Variants of a minibinder against 5-carboxymethyl-2-hydroxymuconate isomerase

The target was 5-carboxymethyl-2-hydroxymuconate isomerase from Zoogloeaceae.

Target sequence: MPHLRIEYSTNIAGRFDPALLVQVTADVLVASGVFSPPDAIKVRLIPVEHFRVGSGADHGFIHAGLALLSGRDGDTRQSLTVALVDAIAPLVGPGPQVVQITSEARDMDRDTYSKRVLPGA

Starting binder sequence: SREEEKRAATKKAKKLMRQVKKLKKERAKLDKKDPKAKAILKEIHKLLAAIYVTVYKAGLKFVENKKGGEIVDND

Structure prediction before any mutation:
Amino acid sequence: MPHLRIEYSTNIAGRFDPALLVQVTADVLVASGVFSPPDAIKVRLIPVEHFRVGSGADHGFIHAGLALLSGRDGDTRQSLTVALVDAIAPLVGPGPQVVQITSEARDMDRDTYSKRVLPGA
Amino acid sequence: SREEEKRAATKKAKKLMRQVKKLKKERAKLDKKDPKAKAILKEIHKLLAAIYVTVYKAGLKFVENKKGGEIVDND
């Protein structure tokens, strides 16, 4: 069950539409075909108020951390992180800050991952 | 105009989707462990990112169906 945590520095919050960022990244992961159909991809944005990017005072970042169950090879994980960076970058509008956009995939331990689904009304 | 932007985005997304279909057919001929098959998968995923960015920025969305997909308004 993949979890996508997108952390961003608040100095660039005005340079993208948060709903659009969530929708596009979620759809890219679904369309990738890497996750089974019942897997619910969970995407969240996390604003970061206290940060430093290198030595530049006018820098910002967006980091897309993808946590997924173990068992996929490195090429598959790399293809997902490349696709995420490629999807995020064009969604960021113009502005004065230099923005670093990164993504990383990390395996979750299958033996310690637990899930329960509560049906809606 | 907004309608011109939607038509251009639709045309671009459809062109990219034809490329995805071609790559899926090529990949299906290869063993999954073949380096060529792995490279094709990476290209497919890059094209999917471009498709979704293109349609969403124009106020559209891509909905998969039995015939490969449909582009509809998202406004």

Binding was never measured; every structure and outcome described here was predicted by computation.

The first variant, K38Y, was predicted to be very damaging. In the starting binder, K38 on the second helix formed salt bridges with the target's D73 and D75. With tyrosine there, the binder could not be placed reliably on the target. A neutral ring cannot pair with acidic side chains as lysine does, which may explain the loss.

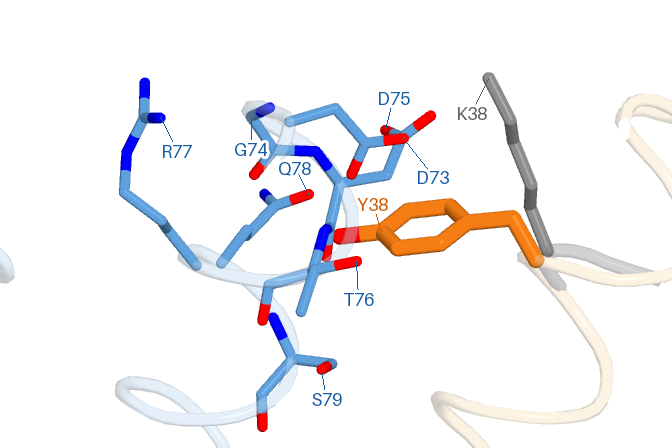
K38Y overlaid on the parent's pose near target D73 and D75, with the old side chain gray, the new one orange and target residues blue. In every panel, a dashed line is a polar contact in that particular model; the description keeps to bonds found in a majority of the models.

K46H with A49M also underperformed badly in silico. Binder K46 had rested against target V82, and binder A49 against target A83, D86 and A87. The variant had no dependable binding position. Methionine may have crowded a close approach between helices, but the two mutations' effects could not be separated.

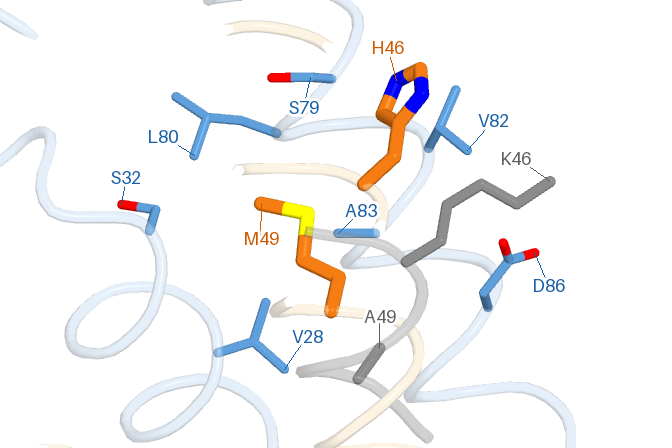
A49M and K46H, with target V28, V82, A83 and D86.

V53W was predicted to be very harmful. The binder's valine had fitted against target A87 and P90, and with tryptophan the arrangement of the complex became uncertain. The much larger side chain probably lacked room.

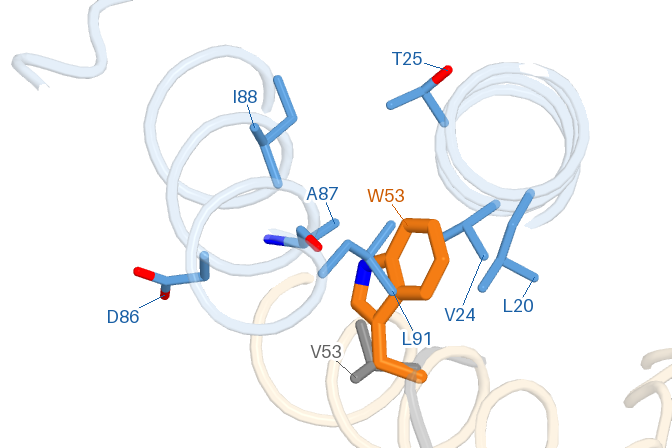
V53W overlaid on the parent's pose, near target L20, V24, A87 and L91.

Y52V outperformed the starting binder by a wide margin in silico. Tyrosine had lain against target D27, V28 and A31; valine kept D27 and V28 and exchanged A31 for V24. Elsewhere, binder K46 gained a salt bridge to target D86, binder F62 reached target A31, and binder A49 traded target D86 for V28, while binder K42 lost its pairing with target D75. The smaller side chain seems to have let the binder settle differently against the target's helices. This variant became the parent sequence, the basis for further mutations and comparisons.

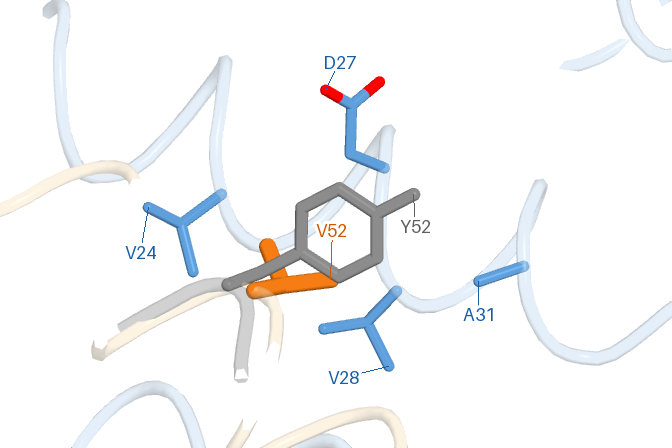
Y52V, with target V24, D27, V28 and A31.

K57Y was predicted to be strongly damaging. Tyrosine kept lysine's hydrogen bond to the backbone of target P90 and added contact with target L91, but the salt bridge between binder K46 and target D86 disappeared. A local gain may therefore have come at the expense of the fit elsewhere.

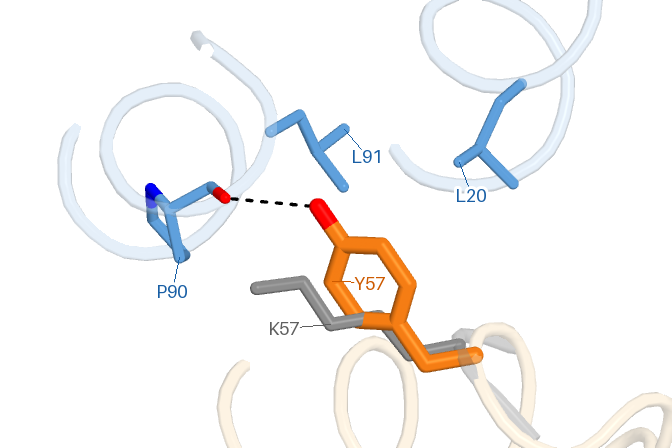
K57Y, with target L20, P90 and L91.

A49V fell far short of the parent sequence in silico. Alanine had sat among target V28, A83 and A87, and valine left the binder without a well-defined placement. Valine is only modestly larger, suggesting a tight space, although its weaker preference for helices could also have mattered.

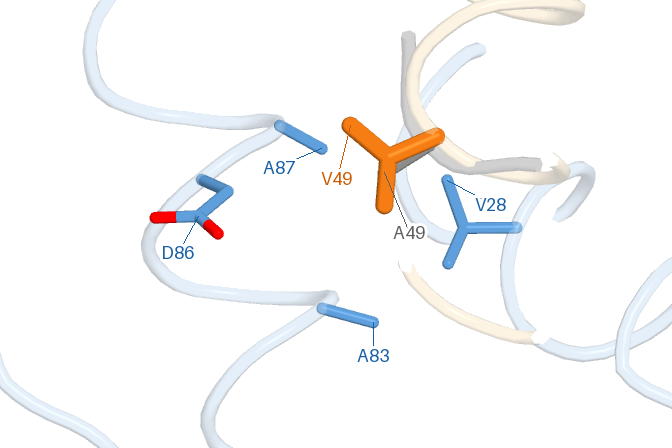
A49V, with target V28, A83, D86 and A87.

E43Q was predicted to be harmless, with no clear benefit. Neither glutamate nor glutamine made lasting contact with the target, which probably explains why removing the charge mattered so little. The mutation was not carried forward.

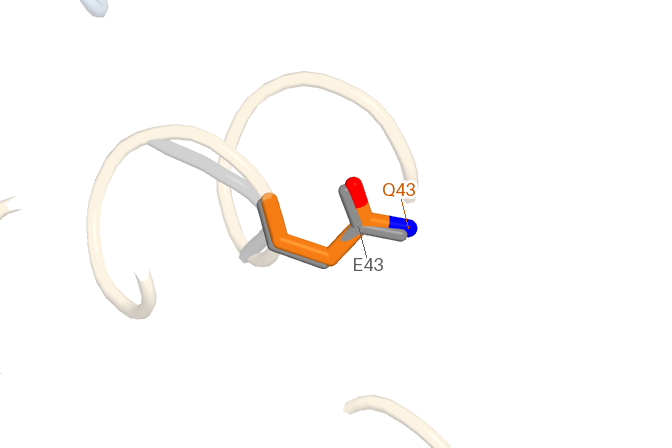
E43Q, with no target residue near enough to be drawn.

H45S and Y56I together were predicted to be highly damaging. Binder H45 had hydrogen-bonded to target S79 and the backbone of target S32. Binder Y56 had lain along target L20, Q23, V24 and D27, with a hydrogen bond to D27. No reliable complex emerged once both rings were replaced, and either mutation could have been responsible.

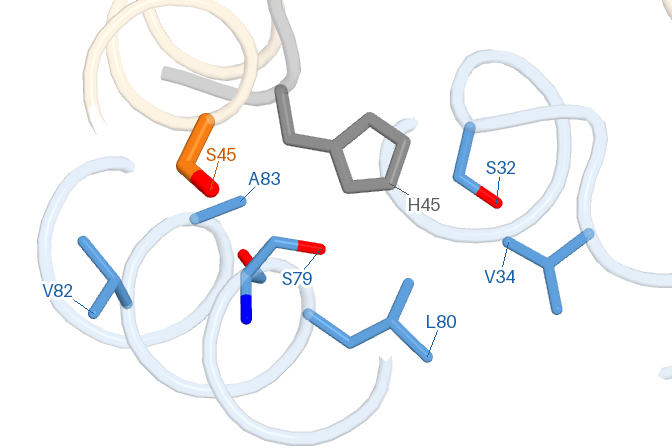
H45S, with target S32, V34, S79 and L80.

Y56H was predicted to be tolerated, performing about as well as the parent sequence, which was retained. Histidine kept the hydrogen bond to target D27 and the contacts with target L20 and V24. Tyrosine's additional contact with target Q23 appeared dispensable.

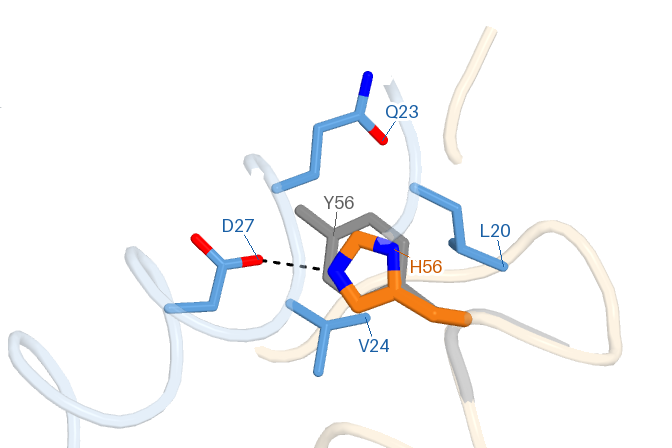
Y56H, with target L20, Q23, V24 and D27.

A49F underperformed severely in silico. With a phenyl ring replacing the methyl group that faced target V28, A83 and A87, the binder found no convincing position. Together with the valine result, this suggested that the site had room only for a very small side chain.

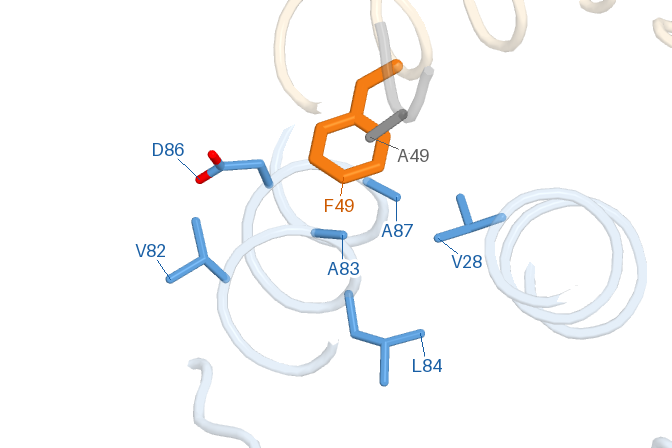
A49F, with target V28, A83, L84 and A87.

Combining H45T with F62I was predicted to be very harmful. Binder H45 had spanned target S32 and S79, while F62, on the binder's first strand, had covered target A31. The variant's placement was too uncertain to interpret. Threonine may have been too short to do histidine's job, but losing the phenylalanine could also have contributed.

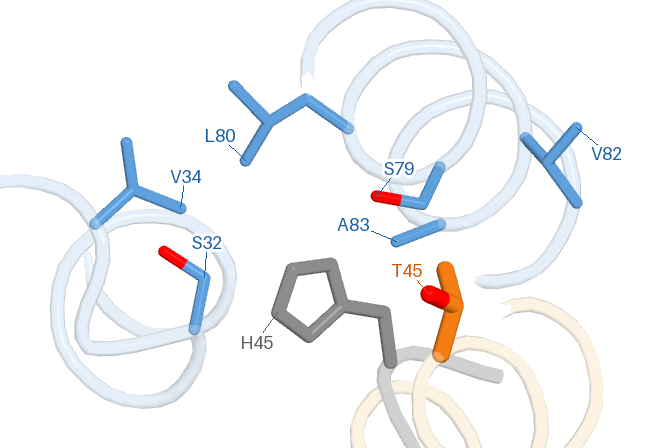
H45T, with target S32, V34, S79 and L80.

K46M with K57I underperformed the parent sequence in silico. Methionine preserved the contact with target V82 but could not form the salt bridge to target D86. Isoleucine lost the hydrogen bond to the backbone of target P90 and only grazed target L91. Each mutation removed a polar interaction, so the cost could have come from either or both.

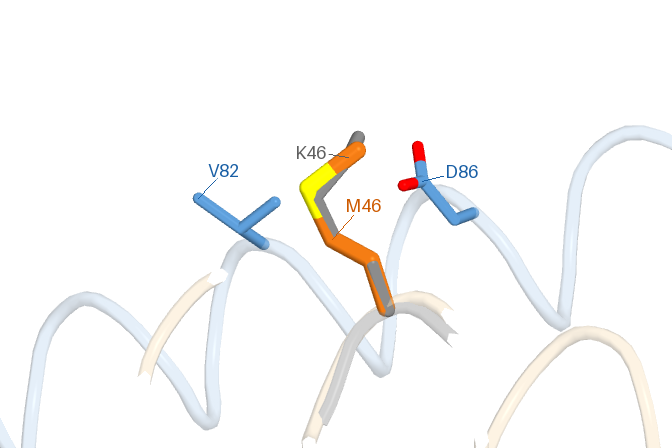
K46M, with target V82 and D86.

H45Y was predicted to be advantageous and joined the parent sequence. Tyrosine kept the hydrogen bond to the backbone of target S32 and still touched target S79, though without hydrogen-bonding to it. It also reached the target's hydrophobic V34 and L80, plausibly the source of the gain. Nearby, binder L41 met target D75, while binder A49 lost touch with target V28.

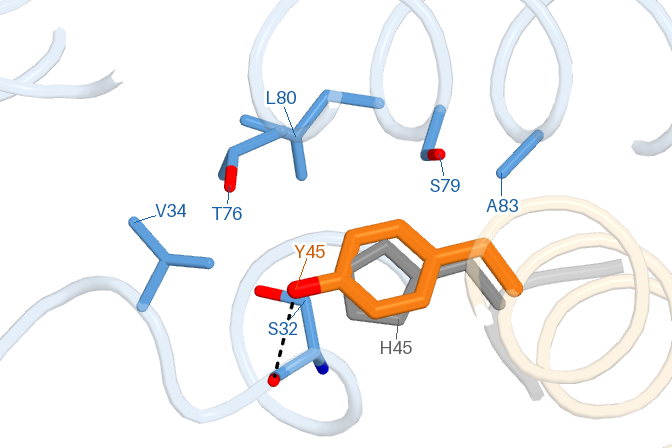
H45Y, with target S32, V34, S79 and L80.

K46G was predicted to be severely damaging. Lysine had laid its hydrocarbon stem against target V82 and paired its charged tip with target D86, whereas glycine scarcely reached D86. Losing both interactions probably hurt, and glycine may also have destabilized the binder's helix.

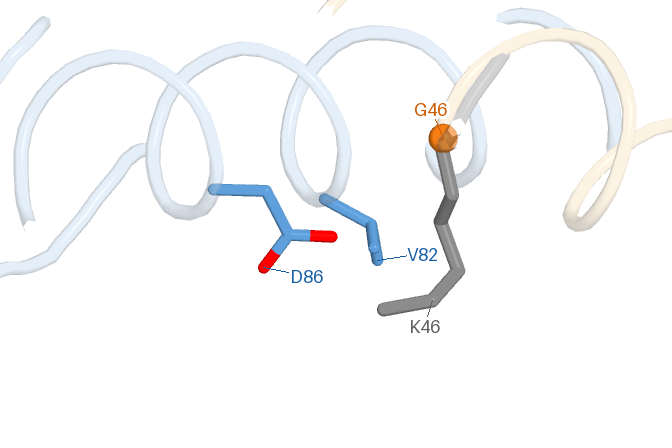
K46G, with target V82 and D86.

K46R with E64P outperformed the parent sequence in silico, and both were kept. Arginine maintained the contact with target V82 and the salt bridge to target D86. In a binder loop, E64 had only brushed target V30 and A31, whereas proline settled against both. Its nonpolar ring may suit that patch and steady the loop, but neither mutation was tested alone.

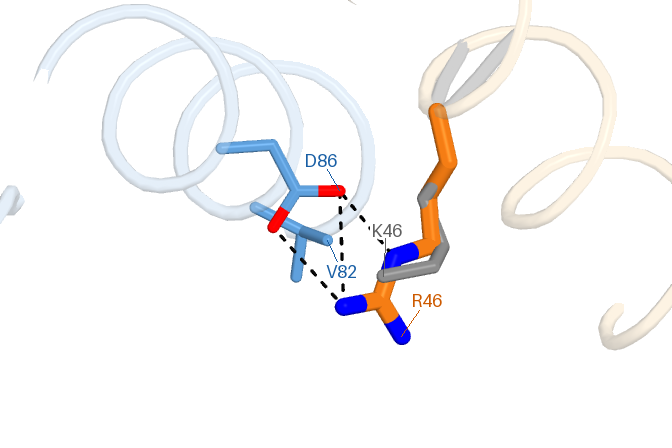
K46R, with target V82 and D86.

Y45F with Y56S was predicted to be helpful and gave the next parent sequence. Phenylalanine retained the contacts with target S32, V34, S79 and L80, suggesting that the ring mattered more than the hydroxyl. Serine gave up most of the contacts of binder Y56, including its hydrogen bond to target D27, but binder K61 now formed a salt bridge with that aspartate. The exchange may have helped, although the gain could only be assigned to the pair.

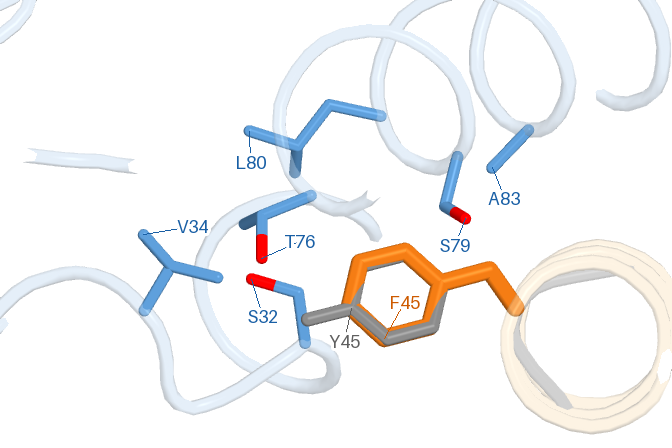
Y45F, with target S32, V34, S79 and L80.

F62G was predicted to be harmful. Removing the ring ended its contact with target A31, and the neighboring binder K61 lost its salt bridge to target D27. Phenylalanine may have helped hold this strand against the target in a way that flexible glycine could not.

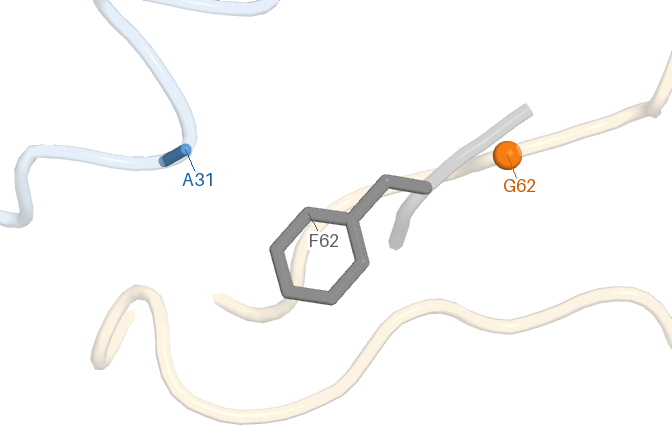
F62G, with target A31.

V52K greatly underperformed in silico. Valine had nestled against target V24, D27 and V28, and with lysine the binder had no trustworthy placement. Although target D27 offered a possible charge partner, a long, charged side chain probably fitted poorly beside the target's valines.

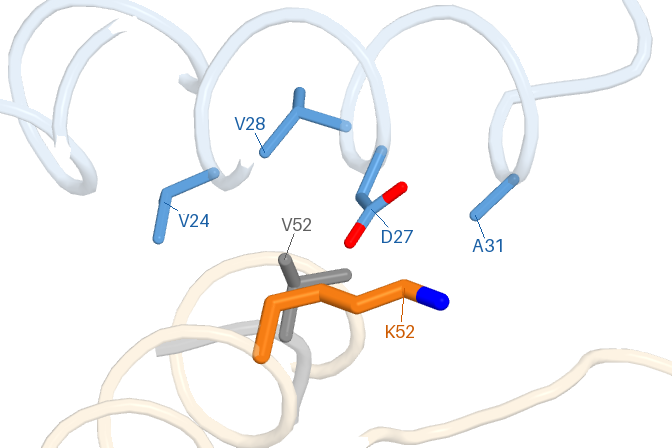
V52K, with target V24, D27, V28 and A31.

The best design overall carried H45F, K46R, Y52V, Y56S and E64P. It far outperformed the starting binder in silico, and its interface was predicted with confidence.

Final binder sequence: SREEEKRAATKKAKKLMRQVKKLKKERAKLDKKDPKAKAILKEIFRLLAAIVVTVSKAGLKFVPNKKGGEIVDND

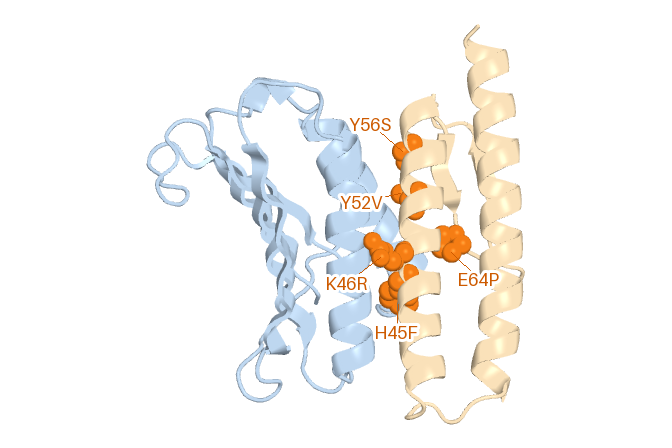
The final complex, with the target pale blue, the binder pale orange and side chains that differ from the start as orange spheres.

Against this target, the predictions favored a binder whose second helix carried a closely fitted hydrophobic face. That meant phenylalanine or tyrosine at 45 against target V34 and L80, alanine at 49 against target A83, valine at 52 against target V24 and V28, and valine at 53 against target A87 and P90. Beyond the helix, binder F62 and P64 covered the patch around target A31.

Around this core, the favored designs had positive side chains: lysine at 38 near target D75, arginine or lysine at 46 for target D86, lysine at 57 for the backbone of target P90, and lysine at 61 for target D27. Binder positions 43 and 56 were more permissive. The predictions argued against added bulk at 49 or 53, tyrosine or lysine at 52, tyrosine at 38 or 57, and glycine at 46 or 62. Short polar residues at 45 also fared poorly, though they were only tried alongside other mutations.